Biochemist: What surface does the binder cover on this target, a mobile element protein from Mycoplasmatota?

Structural biologist: A largely hydrophobic stretch of helices and loops, formed by the N-terminal part of the chain together with a spot near the C-terminus. The minibinder, 74 residues long, lays two helices across it. Every structure and outcome we discuss is computed, not measured.

Biochemist: The target sequence is: MTFLPRNYLKQMSNKEKYKIVQGICNVEKANKQSYLLAKQSKSGYIKEAVLEPDNKLERVLNLLEETNKLIIENDFINKYTDKDWYEQYFCKSSYYKHKNNAVEEFLYYYLNS

The starting binder is: ERERERERDREERALRRFQRAAQAFLSALDRAKRFAKRYVKRNGGSPRTVRRVAQRAEQRAARAFLRLLKEEFQ

This is the structural model for those sequences.
Amino acid sequence: MTFLPRNYLKQMSNKEKYKIVQGICNVEKANKQSYLLAKQSKSGYIKEAVLEPDNKLERVLNLLEETNKLIIENDFINKYTDKDWYEQYFCKSSYYKHKNNAVEEFLYYYLNS
Amino acid sequence: ERERERERDREERALRRFQRAAQAFLSALDRAKRFAKRYVKRNGGSPRTVRRVAQRAEQRAARAFLRLLKEEFQ
């Protein structure tokens, strides 16, 4: 039984979903970066306050359909990706249809896993 | 029939909870952006300063949002 069915996410605007997905990805990345920096700077003992993240972002990405995973990675995670990266894969209208589907699928798995 | 109705009710309640949390987060993002612009206008700074101030407040809002999701849905 699904906790929040995917079709209910269609009731939110796509622009709102983009902002929500961006927020989630930013926090997940920041947590991983903080862990990596603490790991690099420690003298050899582990302080209890710096725990390895549970990798929820990576688990959700691996549940996504391949096209959707590509979009989430390039549009919401990788900060150096060219803004026109999608042109080698999609026409513009097809790209936005896939992007809308990608944020829905991401939220579905992120909320229900 | 009866089970399908109860499932729909649970799903609608979950949707409303998510929508409320999401609206609070989106509102916080808007407030962070407006605050950053006002702060730089009053205290000086570059466009980079506006982005830095807004980004820090947006990150705090996102963390609060994720905490609510964890409490509500997990």
């Amino acid at each position: 039984m699904t906790f929040l069915p995917r079709n209910y996410l269609k009731q939110m605007s796509n622009k709102e979903k983009y902002k929500i997905v961006q927020g989630i990805c930013n926090v997940e990345k920041a947590n991983k970066q903080s862990y990596l920096l603490a790991k690099q700077s420690k003298s050899g003992y582990i302080k209890e306050a710096v725990l390895e993240p549970d990798n929820k972002l990576e688990r959700v990405l691996n549940l996504l359909e391949e096209t959707n995973k590509l979009i989430i990675e390039n549009d919401f995670i990788n900060k150096y990706t060219d803004k026109d990266w999608y042109e080698q894969y999609f026409c513009k209208s097809s790209y936005y249809k896939h992007k809308n589907n990608a944020v829905e699928e991401f939220l579905y798995y992120y909320l229900n896993s | 029939e009866r089970e399908r109705e109860r499932e729909r009710d649970r799903e609608e309640r979950a949707l409303r909870r998510f929508q409320r949390a999401a609206q609070a987060f989106l509102s916080a993002l808007d407030r962070a952006k407006r605050f950053a612009k006002r702060y730089v206008k009053r205290n000086g700074g570059s466009p980079r300063t506006v982005r830095r101030v807004a980004q820090r407040a947006e990150q705090r809002a996102a963390r609060a949002f994720l905490r609510l999701l964890k409490e509500e849905f997990q």

How do they meet?

Structural biologist: On the binder's first helix, E11, L15 and F18 cover the target's L4, P5, Y8, M12 and L111, while F25 and L26 lie against its E16, K19 and I20. On the second, A62, R63, F65, L66 and L69 cover the target's I20, G23, I24, V27 and L111. All mutations are in the binder, and each variant is compared with the parent sequence, the best design up to that point.

Biochemist: Would the F25->I + F65->W variant bind the target less well than the parent sequence?

Structural biologist: Yes, it is predicted to bind far less well. The two phenylalanines, one from each helix, both rest on the target's I20, and the variant cannot be placed reliably. Shrinking one while enlarging the other may spoil a shared fit, though their effects can't be separated.

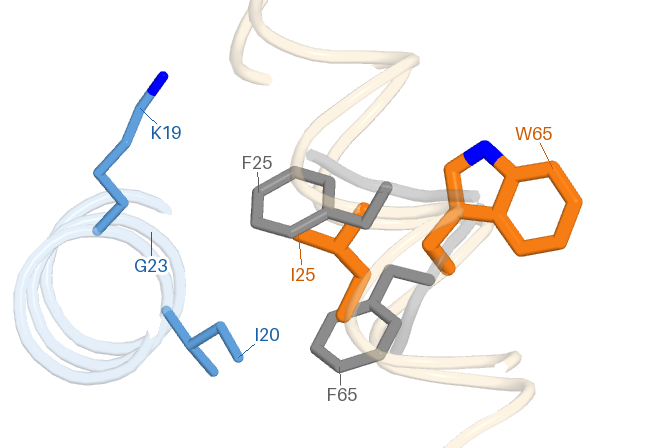
F25->I + F65->W near the target's K19, I20 and G23, with old side chains gray, new ones orange and target residues blue. These views use one predicted model apiece and draw its polar contacts as dashes; the description keeps to bonds found in a majority of the models.

Biochemist: Is it correct to say that R63->I outperforms the parent sequence?

Structural biologist: No, it is predicted to underperform. The binder's R63 lies against the target's V27; with isoleucine, the binding position is uncertain. Arginine offers a long, flexible stem and a polar tip, which a short, branched hydrocarbon perhaps cannot replace.

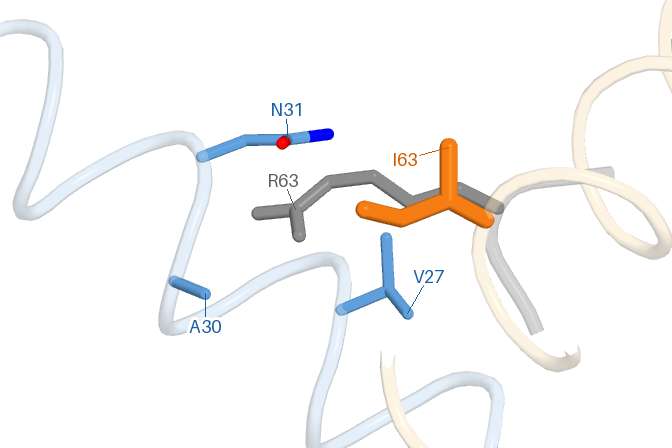
R63->I beside the target's V27, A30 and N31.

Biochemist: Does Q59->S show enhanced affinity?

Structural biologist: No, predicted affinity is diminished. Q59, on the binder's second helix, brushes the target's N26, V27 and A30, whereas serine keeps no consistent contact. Lost reach may matter, as may serine's weaker preference for helices.

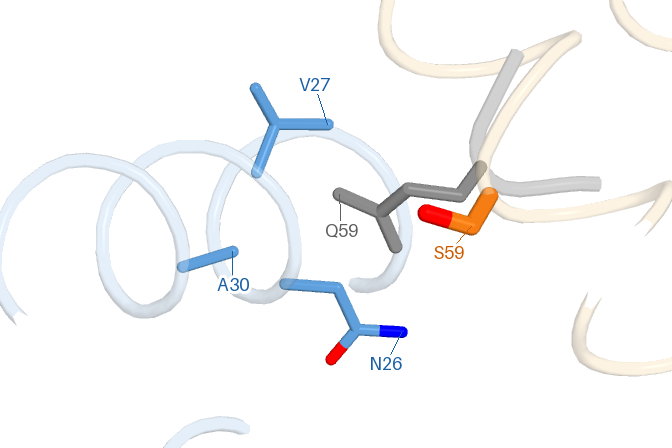
Q59->S near the target's N26, V27 and A30.

Biochemist: Does F73->I confer improved recognition of the target?

Structural biologist: No, modelled recognition worsens. F73, at the end of the binder's second helix, only grazes the target's L111, yet the isoleucine variant has no dependable placement. So light a contact doesn't explain the loss.

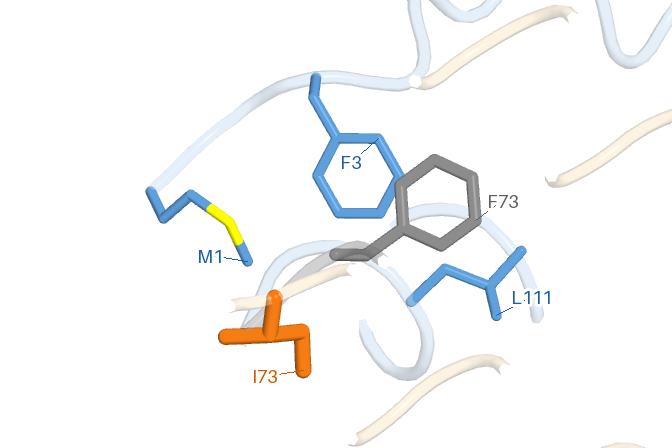
F73->I with the target's M1, F3 and L111.

Biochemist: Could F65->N + F73->M weaken the interaction?

Structural biologist: Yes, it is expected to weaken it. The binder gives up the rings that meet the target's I20 and skim its L111, and no convincing complex emerges. Polar asparagine seems a poor partner for isoleucine, but either mutation could contribute.

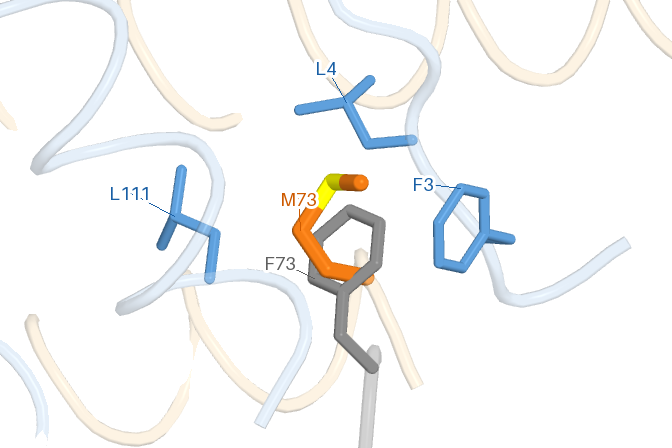
F73->M, one mutation of the pair, near the target's F3, L4 and L111.

Biochemist: Would F73->W bind less well than the parent sequence?

Structural biologist: Yes, less well in the prediction. Tryptophan keeps an aromatic ring where phenylalanine skimmed the target's L111, but the binder's position becomes unclear. Aromatic character alone is apparently not enough here.

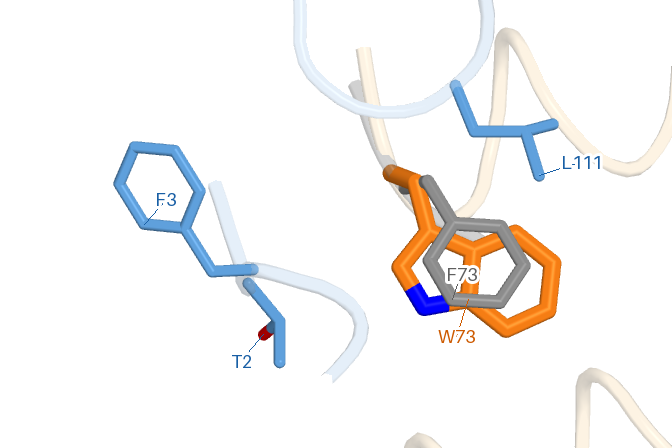
F73->W with the target's T2, F3 and L111.

Biochemist: Is it fair to say that F65->V + E72->L outperforms the parent sequence?

Structural biologist: No, it is computed to underperform by a wide margin, with no trustworthy arrangement of the two chains. The binder's E72 has no lasting target contact, while its F65 covers the target's I20. I suspect valine is too small for that job, though the added leucine isn't ruled out.

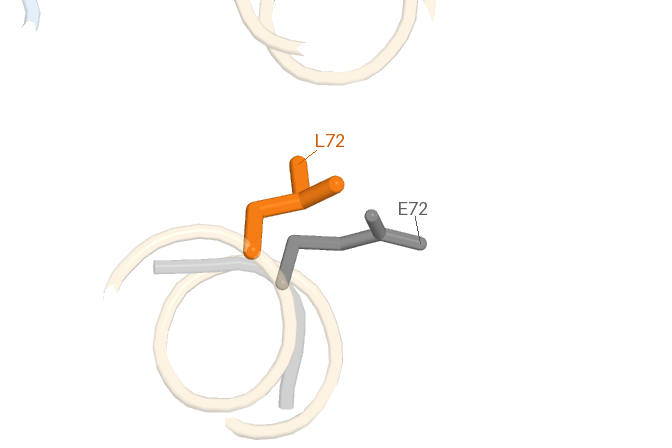
E72->L, one mutation of the pair, with no target residue close enough to be drawn.

Biochemist: Does F25->V show enhanced affinity?

Structural biologist: No, predicted affinity is sharply diminished. This mutation alone removes the first helix's ring from the target's I20, and the binder no longer settles in a clear position. Valine, like the earlier isoleucine, is hydrophobic but smaller and beta-branched, suggesting that the site needs phenylalanine's reach and broad face.

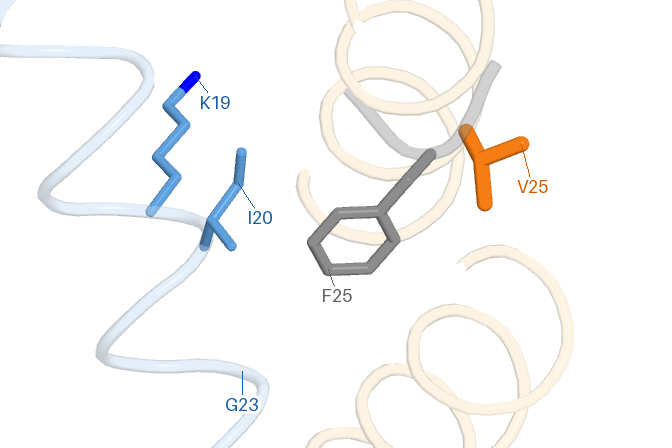
F25->V facing the target's K19, I20 and G23.

Biochemist: Does A14->V + Q59->K improve recognition?

Structural biologist: No, recognition is predicted to worsen. The binder's A14 lightly touches the target's F3 and L4, and its Q59 the target's N26, V27 and A30. The variant's placement is too uncertain to show whether the added bulk or the new charge is responsible.

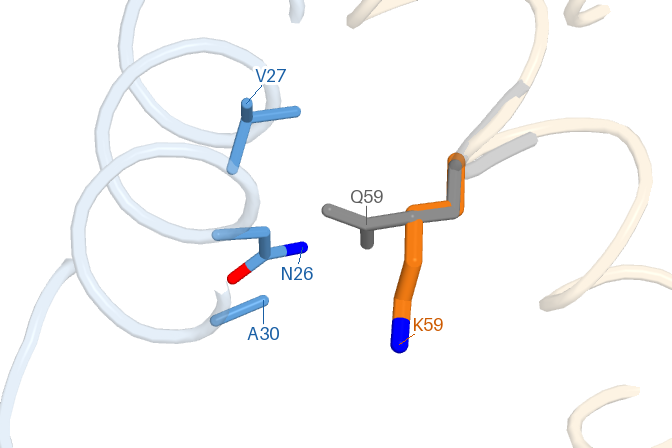
Q59->K, one mutation of the pair, near the target's N26, V27 and A30.

Biochemist: Could F73->M on its own weaken the interaction?

Structural biologist: Yes, the model says it likely does. Methionine nestles against the target's L4 instead of grazing L111, while the binder's E11 loses its packing on the target's P5. A new hydrophobic contact needn't be a net gain.

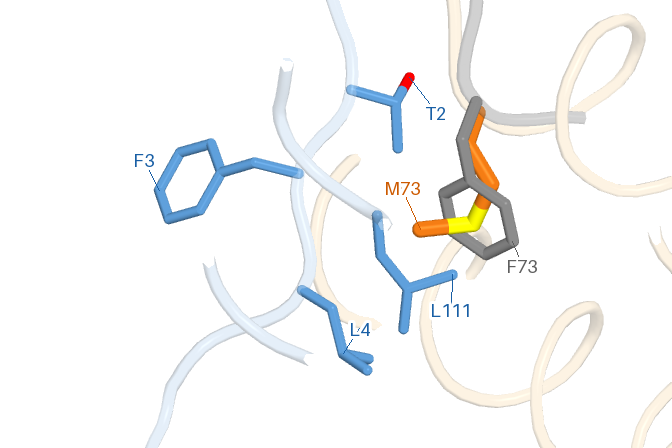
F73->M among the target's T2, F3, L4 and L111.

Biochemist: Would F73->L bind less well?

Structural biologist: Yes, predicted binding is weaker. Leucine trades the light touch on the target's L111 for equally light ones on M1, T2 and L4. With isoleucine, tryptophan and methionine also falling short, phenylalanine's particular shape seems to matter, although its contacts don't reveal why.

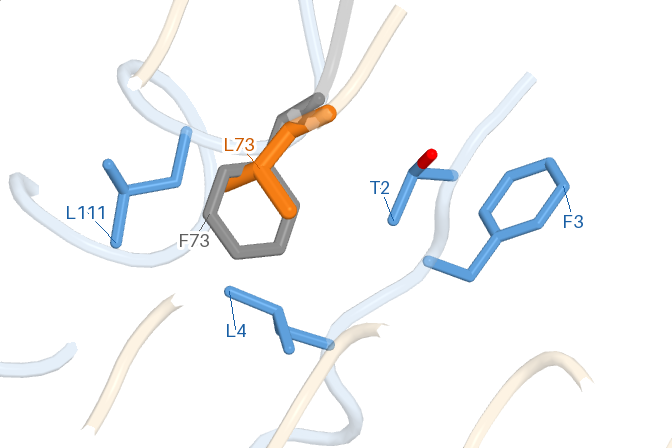
F73->L among the target's T2, F3, L4 and L111.

Biochemist: Is it correct that L66->A outperforms the parent sequence?

Structural biologist: No, it is predicted to underperform badly. From the binder's second helix, L66 packs against the target's I24 and V27; with alanine, no reliable complex appears. A methyl group probably leaves that hydrophobic space unfilled.

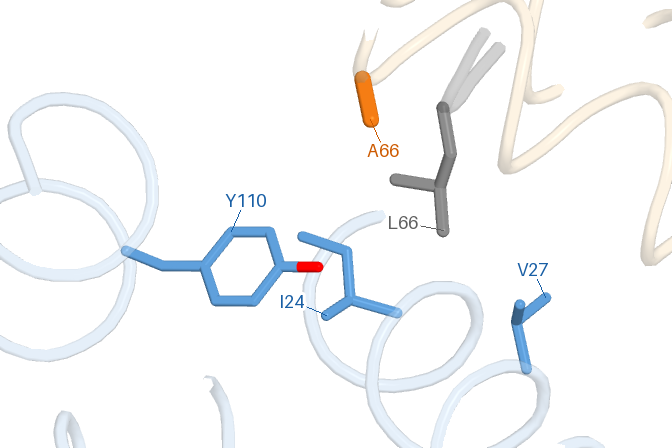
L66->A opposite the target's I24, V27 and Y110.

Biochemist: Does A14->G + F18->W show enhanced affinity?

Structural biologist: Yes, predicted affinity is enhanced, and this becomes the parent sequence. Tryptophan keeps F18's contacts with the target's L4, M12 and L111 and extends to Y8 and L9. Glycine brushes the target's Y8, where alanine brushed F3 and L4. The binder's E11 and L15 gain backbone hydrogen bonds with that tyrosine, although E11, L15 and L66 stop packing on the target's P5, L4 and V27, respectively. The larger ring plausibly fills the hydrophobic patch better, with glycine making room a helical turn away, but neither mutation can take the credit alone.

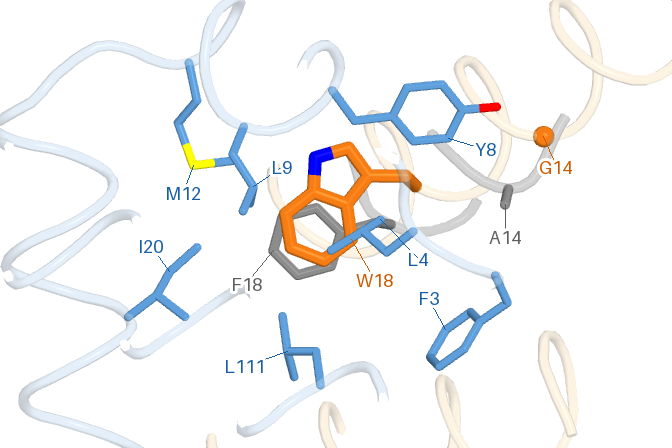
A14->G + F18->W with the target's F3, L4, Y8, L9, M12, I20 and L111.

Biochemist: Does E11->R + G14->L improve recognition?

Structural biologist: No, computed recognition worsens. Leucine packs against the target's F3 instead of brushing Y8, and arginine just reaches F3. The binder's L69 gains packing on the target's L111, but the backbone hydrogen bonds from binder positions 11 and 15 to the target's Y8 disappear, as does a hydrogen bond between the binder's Q23 and the target's E16. Added bulk or reversed charge may shift the first helix off the tyrosine.

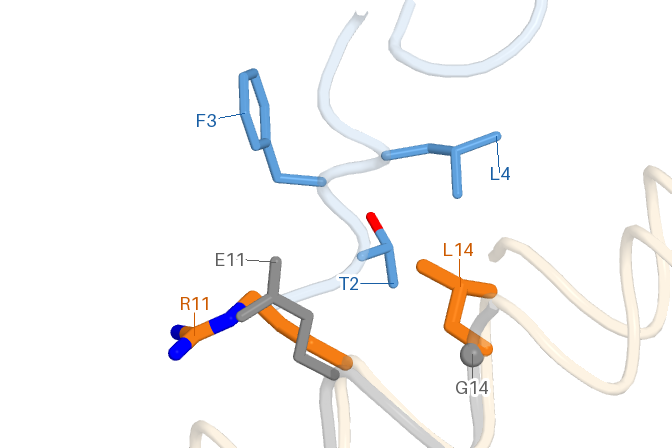
E11->R + G14->L near the target's T2, F3 and L4, with the old binder laid onto the new pose.

Biochemist: Could L66->V weaken the interaction?

Structural biologist: Yes, it is expected to weaken it greatly. In this parent sequence, L66 sits against the target's I24, and the valine variant finds no well-defined position. Together with the alanine result, that suggests leucine's length is needed.

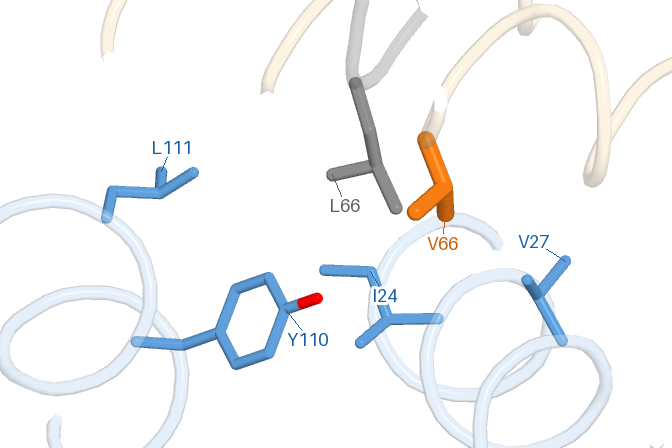
L66->V with the target's I24, V27, Y110 and L111.

Biochemist: Would L15->E bind less well than the parent sequence?

Structural biologist: No, it is predicted to bind better, so it is carried forward. Glutamate keeps leucine's packing and backbone hydrogen bond with the target's Y8, and adds a hydrogen bond to the target's Q11. Its stem can apparently serve the ring while its carboxylate meets the amide. The gain comes despite losing the bond between the binder's Q23 and the target's E16.

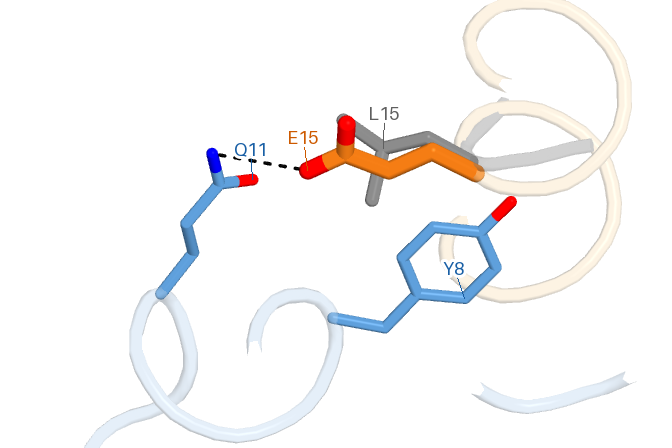
L15->E beside the target's Y8 and Q11.

Biochemist: Is it correct to say that A22->V outperforms the parent sequence?

Structural biologist: Correct, it comes out ahead in the prediction and joins the parent sequence. Alanine, on the binder's first helix, hardly reaches the target's M12 and I20, while valine packs against both, probably filling a small hydrophobic gap. The binder's L29 also gains packing on the target's K19, while its W18 gives up a contact with the target's I20.

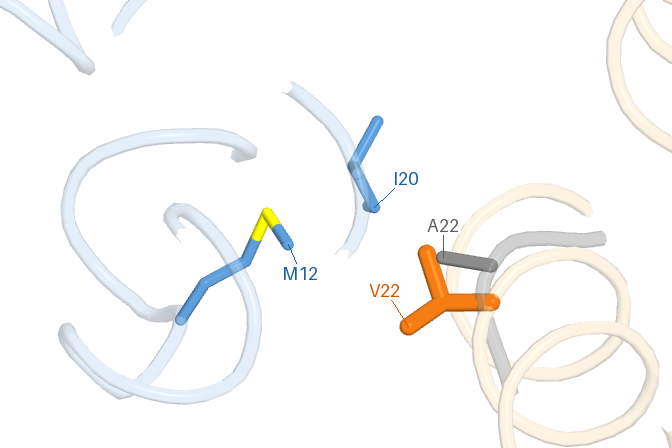
A22->V against the target's M12 and I20.

Biochemist: Does A54->L + K70->H show enhanced affinity?

Structural biologist: No, predicted affinity is diminished. Neither position on the binder's second helix contacts the target consistently beforehand. Leucine still doesn't, histidine only grazes the target's M1 and T2, and the binder's F25 adds packing on the target's K19. These contacts don't account for the decline.

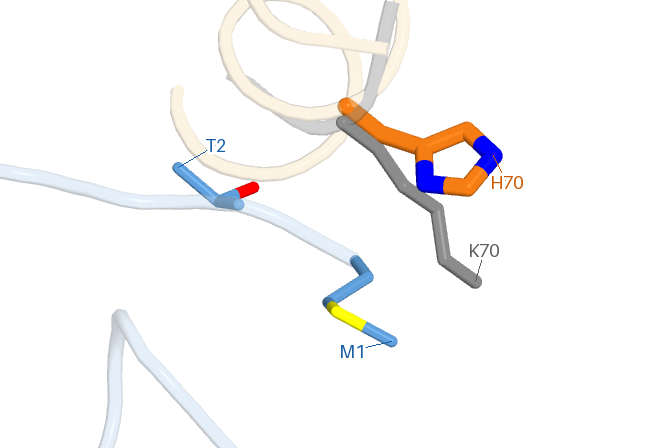
K70->H, one mutation of the pair, near the target's M1 and T2.

Biochemist: Which design comes out best overall?

Structural biologist: The one carrying A14->G + L15->E + F18->W + A22->V. It is predicted to bind far better than the starting design, with a confidently modelled interface.

Its sequence is: ERERERERDREERGERRWQRAVQAFLSALDRAKRFAKRYVKRNGGSPRTVRRVAQRAEQRAARAFLRLLKEEFQ

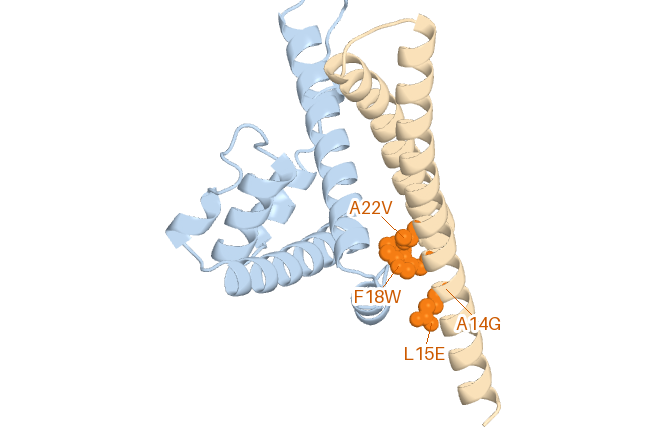
The whole final complex, with the target pale blue, the binder pale orange and side chains that differ from the start shown as orange spheres.

Biochemist: So what does this target want from a binder?

Structural biologist: The predictions favor closely fitted hydrophobic side chains with polar partners around them. On the binder's first helix, that means a large aromatic at 18, paired with glycine at 14, over the target's L4, Y8, L9, M12 and L111, and valine at 22 against its M12 and I20. The binder's F25 and F65 share the target's I20, its L66 covers I24, and its L69 covers L111. Its F73, which packs on the target's F3 in the final model, beats every replacement tried.

Among polar residues, they favor the binder's E11 and E15 holding the target's Y8, with E15 also bonding to the target's Q11. They also favor keeping the binder's Q59 and R63, the latter lying on the target's V27 and finally hydrogen-bonding to its N31.

They argue against shortening binder positions 25 or 66 and, less firmly because those mutations come in pairs, against replacing F65 or adding bulk at 14. Extra hydrophobicity is no general remedy: it is favored where a side chain seems to fill a gap, as at 22, and not in place of the long, polar arginine at 63.